# Tuning an antibody against a Roadblock/LAMTOR2 domain protein

The target is a Roadblock/LAMTOR2 domain-containing protein from Nitrososphaerota, and the binder is an antibody Fv.

Target sequence: MSRQHSPLDVCNQILEMDDSIRFVGRIKDKKVVAFARNTSKTPLLDSELGNMAHYWASIKAGVEEMFDGPLGKTNWMITAKEYVKLVTLFLDDGLLIFSLEVEADHDSIIKQIQNLNLSL

Starting binder: VH: QVQLVQSGAEVKKPGASVKVSCKASGYIFLLDLINWMRQAPGQGLEWMGWIDRGDGDTKYADKFQGRVTFTLDTSISTAYMELSRLRSDDTAVYYCARERGLKLYFDYWGQGTLVTVSS VL: DVVMTQSPLSLPVTLGQPASISCRSSQSLLLGDGVYLLHWYLQKPGQSPQLLIYKASNRASGVPDRFSGSGSGTDFTLKISRVEAEDVGVYYCMQSLYYPYTFGQGTKLEIK

Predicted complex (target, then binder):
């Protein structure tokens, strides 16, 4: 098989690409199907807030669809917080959500993830 | 306090449709999902799908796709499940249950609605 | 579909004694980071189900500490340290990692 065949394997592979990646989550059909985090870093959100952050990302992604006609499909979104950057990458069958250290080069990391030829 | 109150029992003939209501009260936060389950007499539980009260999106278990429809009336905080082309093996108690914020478990359940399908 | 297999299906227990219910899934229920999407519900006689344990080991609000959940991968256990009369009913495990969400067959706990 030329690509990762489980969502959890994909999350772990992405997490290992760069030490600045704090966590990776995969969403399909409004459900978190896999999650991985860098265990060397202290979580910024407890599990309840983490669940809500995934839910809010799904809602924001759905709202973006209203602009797809004139602007084309959304590739990714980023929210820059004081202590972290949250990235939502749009896939054909859902979302990939990951967080980065504020000093991370998000453009470079996003390109690397896109080059993994992730399954949909 | 959170309550999910369902409509009363129904008796239907094969081929008919049934619409069960589930009214939510005791909380004002509307970003939740209403999941639907059923339980045939003396049997276990079966998940039918959900409706997201935040945006009206739905997910149906493949077994029920094409026969079940979930809808909302947000003005009265009520979710509906309509099951069409009823068969005798659709006889069951139908439950609605709340799932907050995609937590993936159900914290409150309605009291259940018995639907009996007989010729 | 993920098959959830409970054992035993019938569990007569003497009051005050421990009880243990097993739930096995046909696939791993690991979401990630040690979190398993396996939940336990109790359906008391004549009532709708109520949440006991979520994410394998977390007690729901108001659930007595005599209830505990454990397990990983595909094997999960619900334990009651001292059975009381109010614990009578049918216990169901449910997985929510894969669509459709699926339940075990149920374990009927009764006092002998």
């Amino acid at each position: 098989m030329s690509r990762q065949h489980s969502p959890l394997d994909v999350c772990n592979q992405i997490l290992e690409m760069d030490d600045s990646i704090r966590f990776v989550g995969r969403i399909k059909d409004k459900k978190v199907v896999a999650f991985a985090r860098n265990t060397s870093k202290t979580p910024l959100l407890d599990s309840e807030l983490g669940n809500m952050a995934h839910y809010w990302a799904s809602i924001k992604a759905g709202v973006e669809e209203m602009f797809d006609g004139p602007l084309g499909k959304t590739n990714w979104m980023i929210t820059a917080k004081e202590y972290v950057k949250l990235v939502t990458l749009f896939l054909d069958d859902g979302l990939l959500i990951f967080s980065l250290e504020v000093e991370a080069d998000h453009d470079s990391i996003i390109k690397q993830i896109q080059n993994l030829n992730l399954s949909l | 306090q959170v309550q999910l109150v369902q409509s009363g029992a129904e008796v239907k003939k094969p081929g008919a449709s049934v619409k069960v209501s589930c009214k939510a009260s005791g909380y004002i936060f509307l970003l939740d999902l209403i999941n639907w389950m059923r339980q045939a007499p003396g049997q276990g539980l079966e998940w039918m799908g959900w409706i997201d009260r935040g945006d009206g999106d739905t997910k149906y278990a493949d077994k029920f796709q094409g026969r079940v429809t979930f809808t909302l009336d947000t003005s009265i905080s009520t979710a509906y499940m309509e099951l069409s082309r009823l068969r005798s093996d659709d006889t069951a108690v139908y439950y609605c249950a709340r799932e907050r914020g995609l937590k993936l478990y159900f914290d409150y359940w309605g009291q259940g609605t018995l639907v009996t399908v007989s010729s | 579909d993920v098959v959830m297999t409970q054992s035993p299906l019938s569990l007569p227990v003497t009051l005050g004694q421990p009880a243990s219910i097993s739930c096995r899934s046909s696939q791993s229920l690991l979401l990630g980071d040690g979190v398993y999407l396996l939940h336990w519900y109790l359906q008391k006689p004549g009532q709708s189900p109520q949440l006991l344990i979520y994410k394998a080991s977390n007690r729901a609000s108001g659930v007595p500490d005599r209830f505990s959940g454990s397990g990983s991968g595909t094997d999960f256990t619900l334990k009651i340290s001292r059975v009381e009369a109010e614990d009578v009913g049918v216990y169901y495990c449910m997985q929510s990692l894969y669509y459709p969400y699926t339940f075990g067959q149920g374990t009927k706990l009764e006092i002998k």

The site combines a charged loop (Asp29, Lys30), the strand running on from Lys31 through Phe35, and a helix bearing Glu48 and Tyr55. Binder residues are marked VH or VL, and numbering runs sequentially along each chain. All structures and binding effects here come from computation, not experiment.

## Step 1: VL Gly32Phe

With VL Gly32Phe, predicted affinity falls. This CDR-L1 glycine only grazes target Leu8 and Phe35, and the variant has no reliable pose. The loop may need glycine's small size or flexibility, and the starting design remains the current lead.

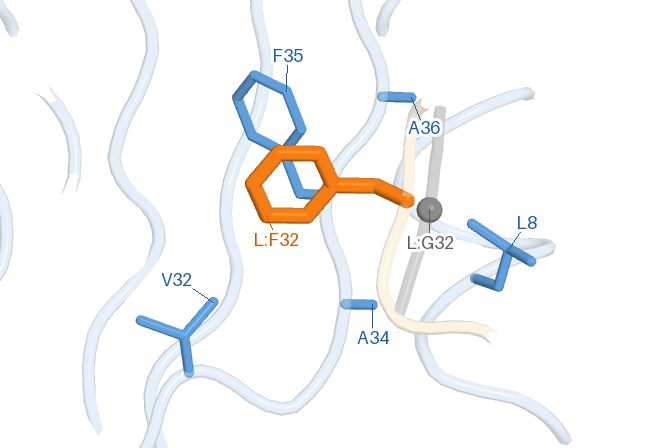
VL Gly32Phe is overlaid on the earlier pose, with the old residue gray, the new one orange, and target residues including Leu8 and Phe35 blue. Here and below, any dashes link polar atoms that lie close in one sampled model; a bond that most other predictions lack is treated as absent in the text.

## Step 2: VL Tyr99Trp

VL Tyr99Trp is roughly neutral for predicted binding and is not kept. In CDR-L3, tyrosine touches target Asp29 and Lys31 and hydrogen-bonds to the Asp29 backbone. Tryptophan retains only the Lys31 contact, suggesting that a large ring can manage without that bond.

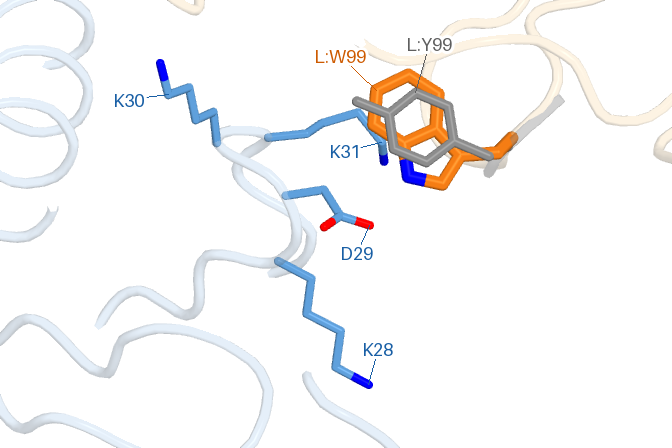
VL Tyr99Trp is shown beside target Asp29 and Lys31.

## Step 3: VL Tyr99Arg

I expect VL Tyr99Arg to weaken binding sharply. No dependable pose emerges, but trading an aromatic ring for a positive charge beside target Lys31 is plausibly unfavorable.

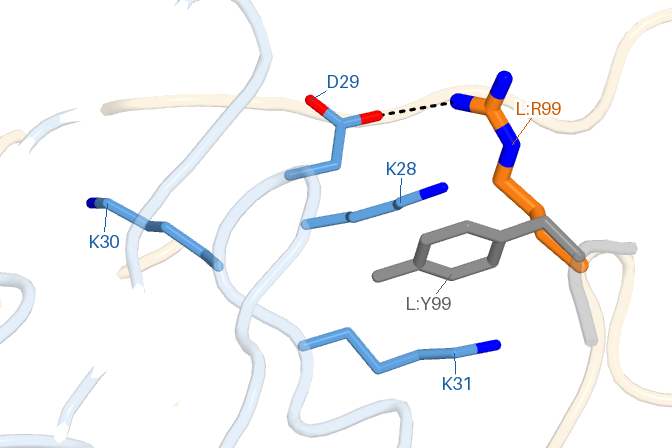
VL Tyr99Arg appears with target Lys28 through Lys31.

## Step 4: VH Leu31Tyr

Through VH Leu31Tyr, predicted affinity rises, and this variant becomes the current lead. The CDR-H1 leucine rests against target Tyr55 and Trp56, whereas tyrosine meets Met52 and Tyr55. Its broader ring may cover this hydrophobic stretch of helix better.

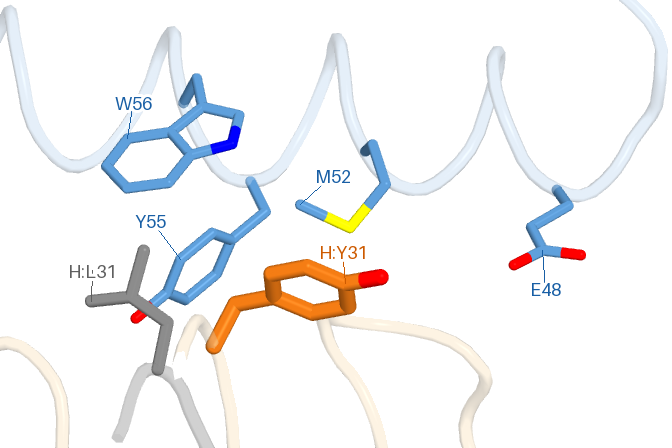
VH Leu31Tyr is shown with target Met52, Tyr55 and Trp56.

## Step 5: VL Tyr99Leu

VL Tyr99Leu is a loss for predicted binding. Leucine touches target Asp29 but gives up the hydrogen bond there and the packing against Lys31. VL Leu97 also loses its backbone hydrogen bond to target Lys31, although VH Asp57 gains contact with target Lys30. Alongside tryptophan and arginine, this suggests that the position prefers an aromatic ring.

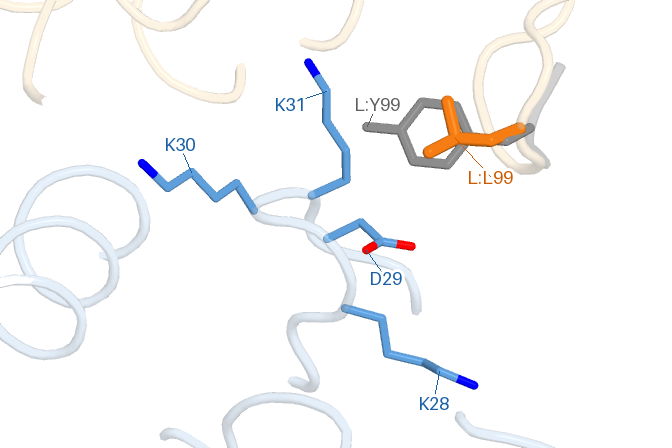
VL Tyr99Leu appears beside target Asp29 and Lys31.

## Step 6: VH Leu102Phe

My prediction is that VH Leu102Phe leaves binding about the same, so leucine stays. Both residues reach from CDR-H3 to target Lys30 and Tyr55, with phenylalanine exchanging target His54 for Lys31. Elsewhere, contacts gained with target Lys30 and Lys31 may offset those lost with Asn51 and Ile59.

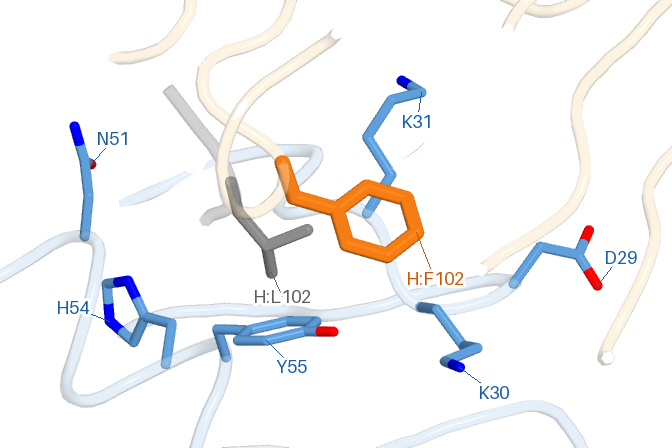
VH Leu102Phe is shown among target Lys30, Lys31, His54 and Tyr55.

## Step 7: VL Gly32Pro and VL Leu97Gln

When VL Gly32Pro and VL Leu97Gln modify the binder, predicted affinity plunges. In the current lead, the glycine brushes target Leu8 and Phe35, while the leucine lies against target Val33 and makes a backbone hydrogen bond with Lys31. Proline could distort its loop, and glutamine could spoil a nonpolar contact. With two changes and no trustworthy pose, neither can be singled out.

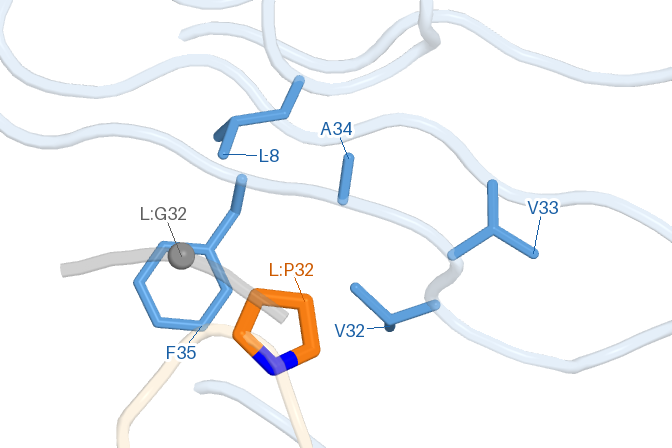
VL Gly32Pro appears near target Leu8 and Phe35.

## Step 8: VL Tyr98His

VL Tyr98His is essentially binding-neutral in the model and is not carried forward. Either ring only skims target Lys31, which may explain the indifference.

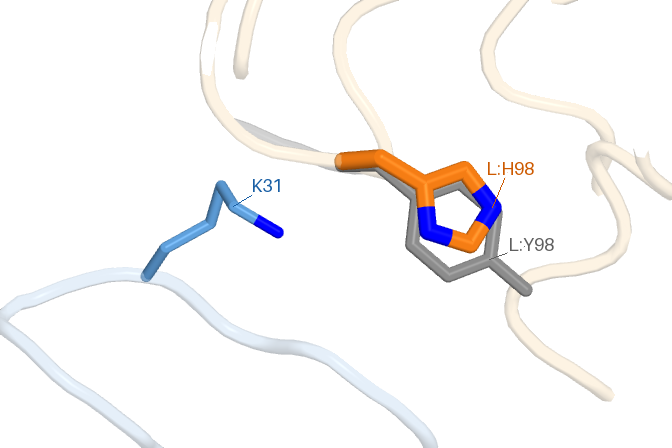
VL Tyr98His is shown with target Lys31.

## Step 9: VH Asp55Asn

I expect VH Asp55Asn to weaken binding greatly. This CDR-H2 aspartate forms a salt bridge with target Lys30 and touches Ile59. The variant cannot be placed with confidence, but asparagine is similar in size and neutral, so the missing charge is the likely cause.

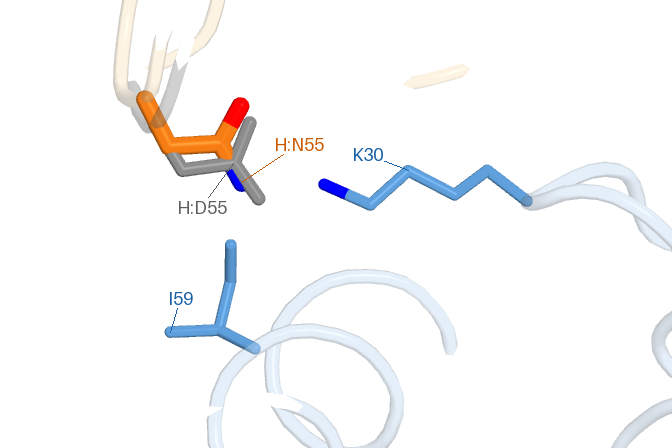
VH Asp55Asn appears with target Lys30 and Ile59.

## Step 10: VH Asp52Glu

With VH Asp52Glu, computed affinity drops steeply. Aspartate pairs with target Lys30 while both touching and hydrogen-bonding to target Tyr55. Glutamate keeps the charge but adds a carbon, and its pose is uncertain. This cluster of contacts probably depends on exact reach.

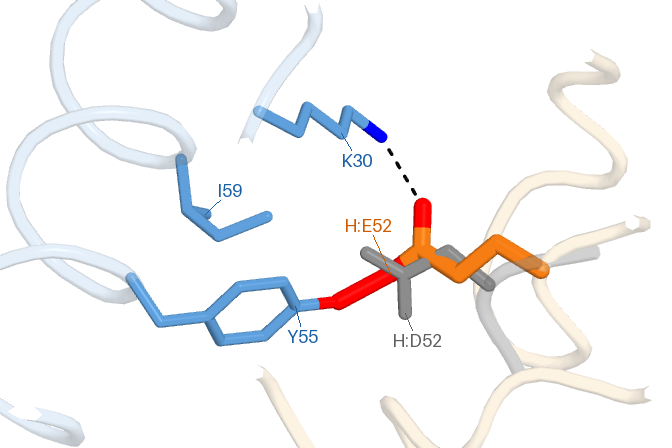
VH Asp52Glu is shown near target Lys30, Tyr55 and Ile59.

## Step 11: VH Leu33Tyr and VL Tyr101Trp

Together, VH Leu33Tyr and VL Tyr101Trp are a large loss for predicted binding. The original residues sit against target Tyr55 and Lys31, respectively. Both replacements are bulkier and might crowd the interface, but there is no reliable pose to check, and either could be responsible.

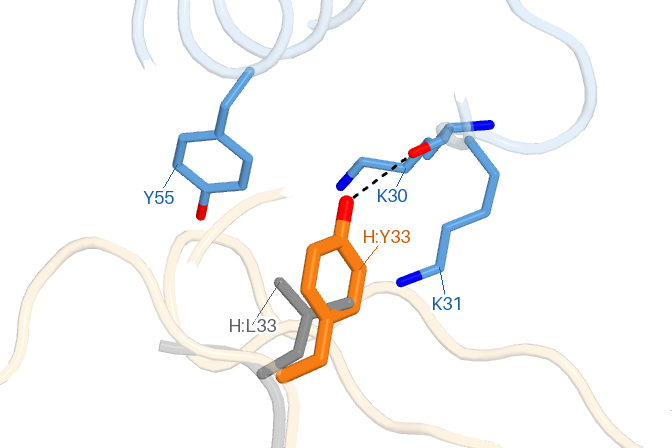
VH Leu33Tyr appears with target Lys30, Lys31 and Tyr55.

## Step 12: VL Leu31Ser and VL Tyr99Gln

My prediction is that VL Leu31Ser with VL Tyr99Gln weakens binding severely. The leucine lies along target Val32 through Phe35, with a backbone-to-backbone hydrogen bond to Phe35. Serine offers little nonpolar surface there, while glutamine removes the ring beside target Lys31. Either change could hurt, and the variant's pose is unresolved.

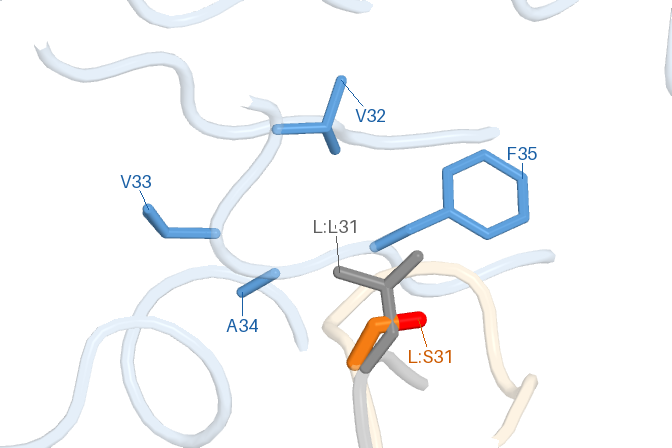
VL Leu31Ser is overlaid on the earlier pose beside target Val32 through Phe35.

## Step 13: VH Lys103Arg and VL Leu31Val

Through VH Lys103Arg and VL Leu31Val, modelled affinity rises, and both mutations join the current lead. Arginine preserves lysine's salt bridge to target Glu48 and its contact with Asn51. Valine preserves leucine's packing along the target strand and the backbone bond to Phe35. These unchanged contacts do not explain the gain or show which mutation supplies it.

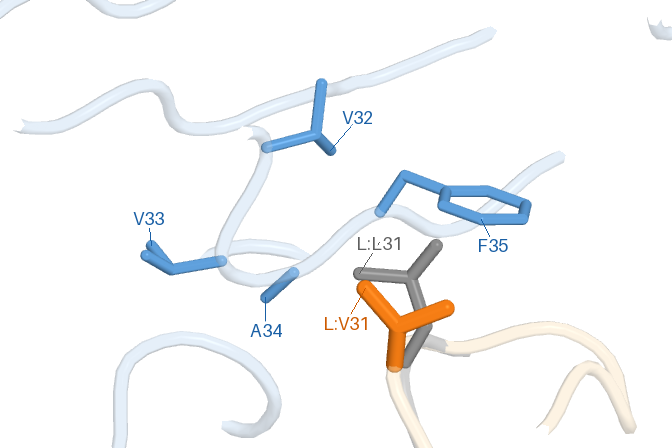
VL Leu31Val is shown along target Val32 through Phe35.

## Step 14: VH Leu104Ser

VH Leu104Ser is a large gain for predicted binding and is kept. Leucine leans on target Lys31, which serine hardly reaches. Meanwhile, VH Tyr31 gains contact with target Trp56, and VH Leu102 with target Ile27 and Val32. Removing bulk may let the neighboring residues settle closer.

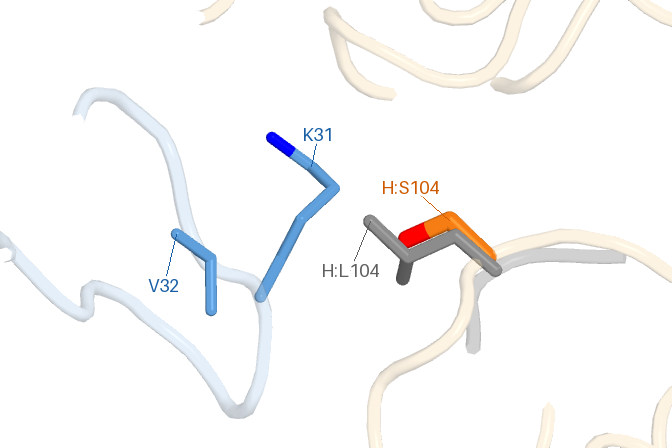
VH Leu104Ser appears beside target Lys31 and Val32.

## The resulting design

The best design carries VH Leu31Tyr, VH Lys103Arg, VH Leu104Ser and VL Leu31Val. It is predicted to bind far better than the starting design, and its interface is modelled with confidence.

Final binder: VH: QVQLVQSGAEVKKPGASVKVSCKASGYIFLYDLINWMRQAPGQGLEWMGWIDRGDGDTKYADKFQGRVTFTLDTSISTAYMELSRLRSDDTAVYYCARERGLRSYFDYWGQGTLVTVSS VL: DVVMTQSPLSLPVTLGQPASISCRSSQSLLVGDGVYLLHWYLQKPGQSPQLLIYKASNRASGVPDRFSGSGSGTDFTLKISRVEAEDVGVYYCMQSLYYPYTFGQGTKLEIK

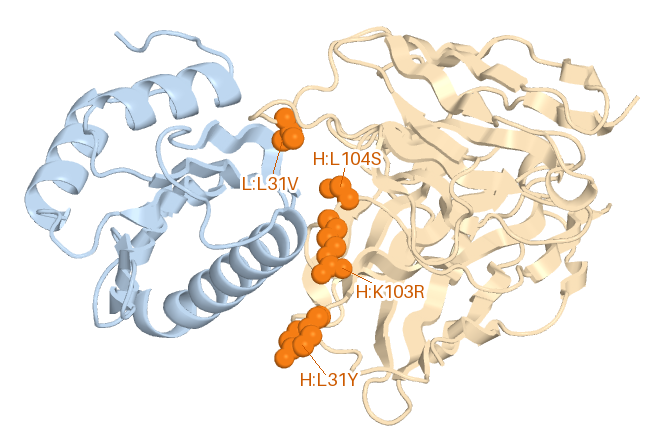
The whole complex is shown with the target pale blue, the binder pale orange and the mutated side chains as orange spheres.

## What this target wants

The predictions favor matched charges. VH Asp52, Asp55 and Asp57 all form salt bridges with target Lys30. VH Lys59 pairs with target Asp29, VL Asp33 with target Arg37, and VH Arg103 and VL Lys55 with target Glu48, though several of these positions are untested by mutation.

For packing, they favor tyrosine at VH 31 against the helix, leucine or phenylalanine at VH 102, and an aromatic ring at VL 99. A nonpolar side chain seems to suit VL 31 along the strand, while a small serine does much better than leucine at VH 104.

They argue against neutralizing VH Asp55, lengthening VH Asp52, putting a bulky ring at VL Gly32 or removing the ring at VL 99. Changes at VH Leu33, VL Leu97 and VL Tyr101 also deserve caution, although that evidence comes only from paired mutations.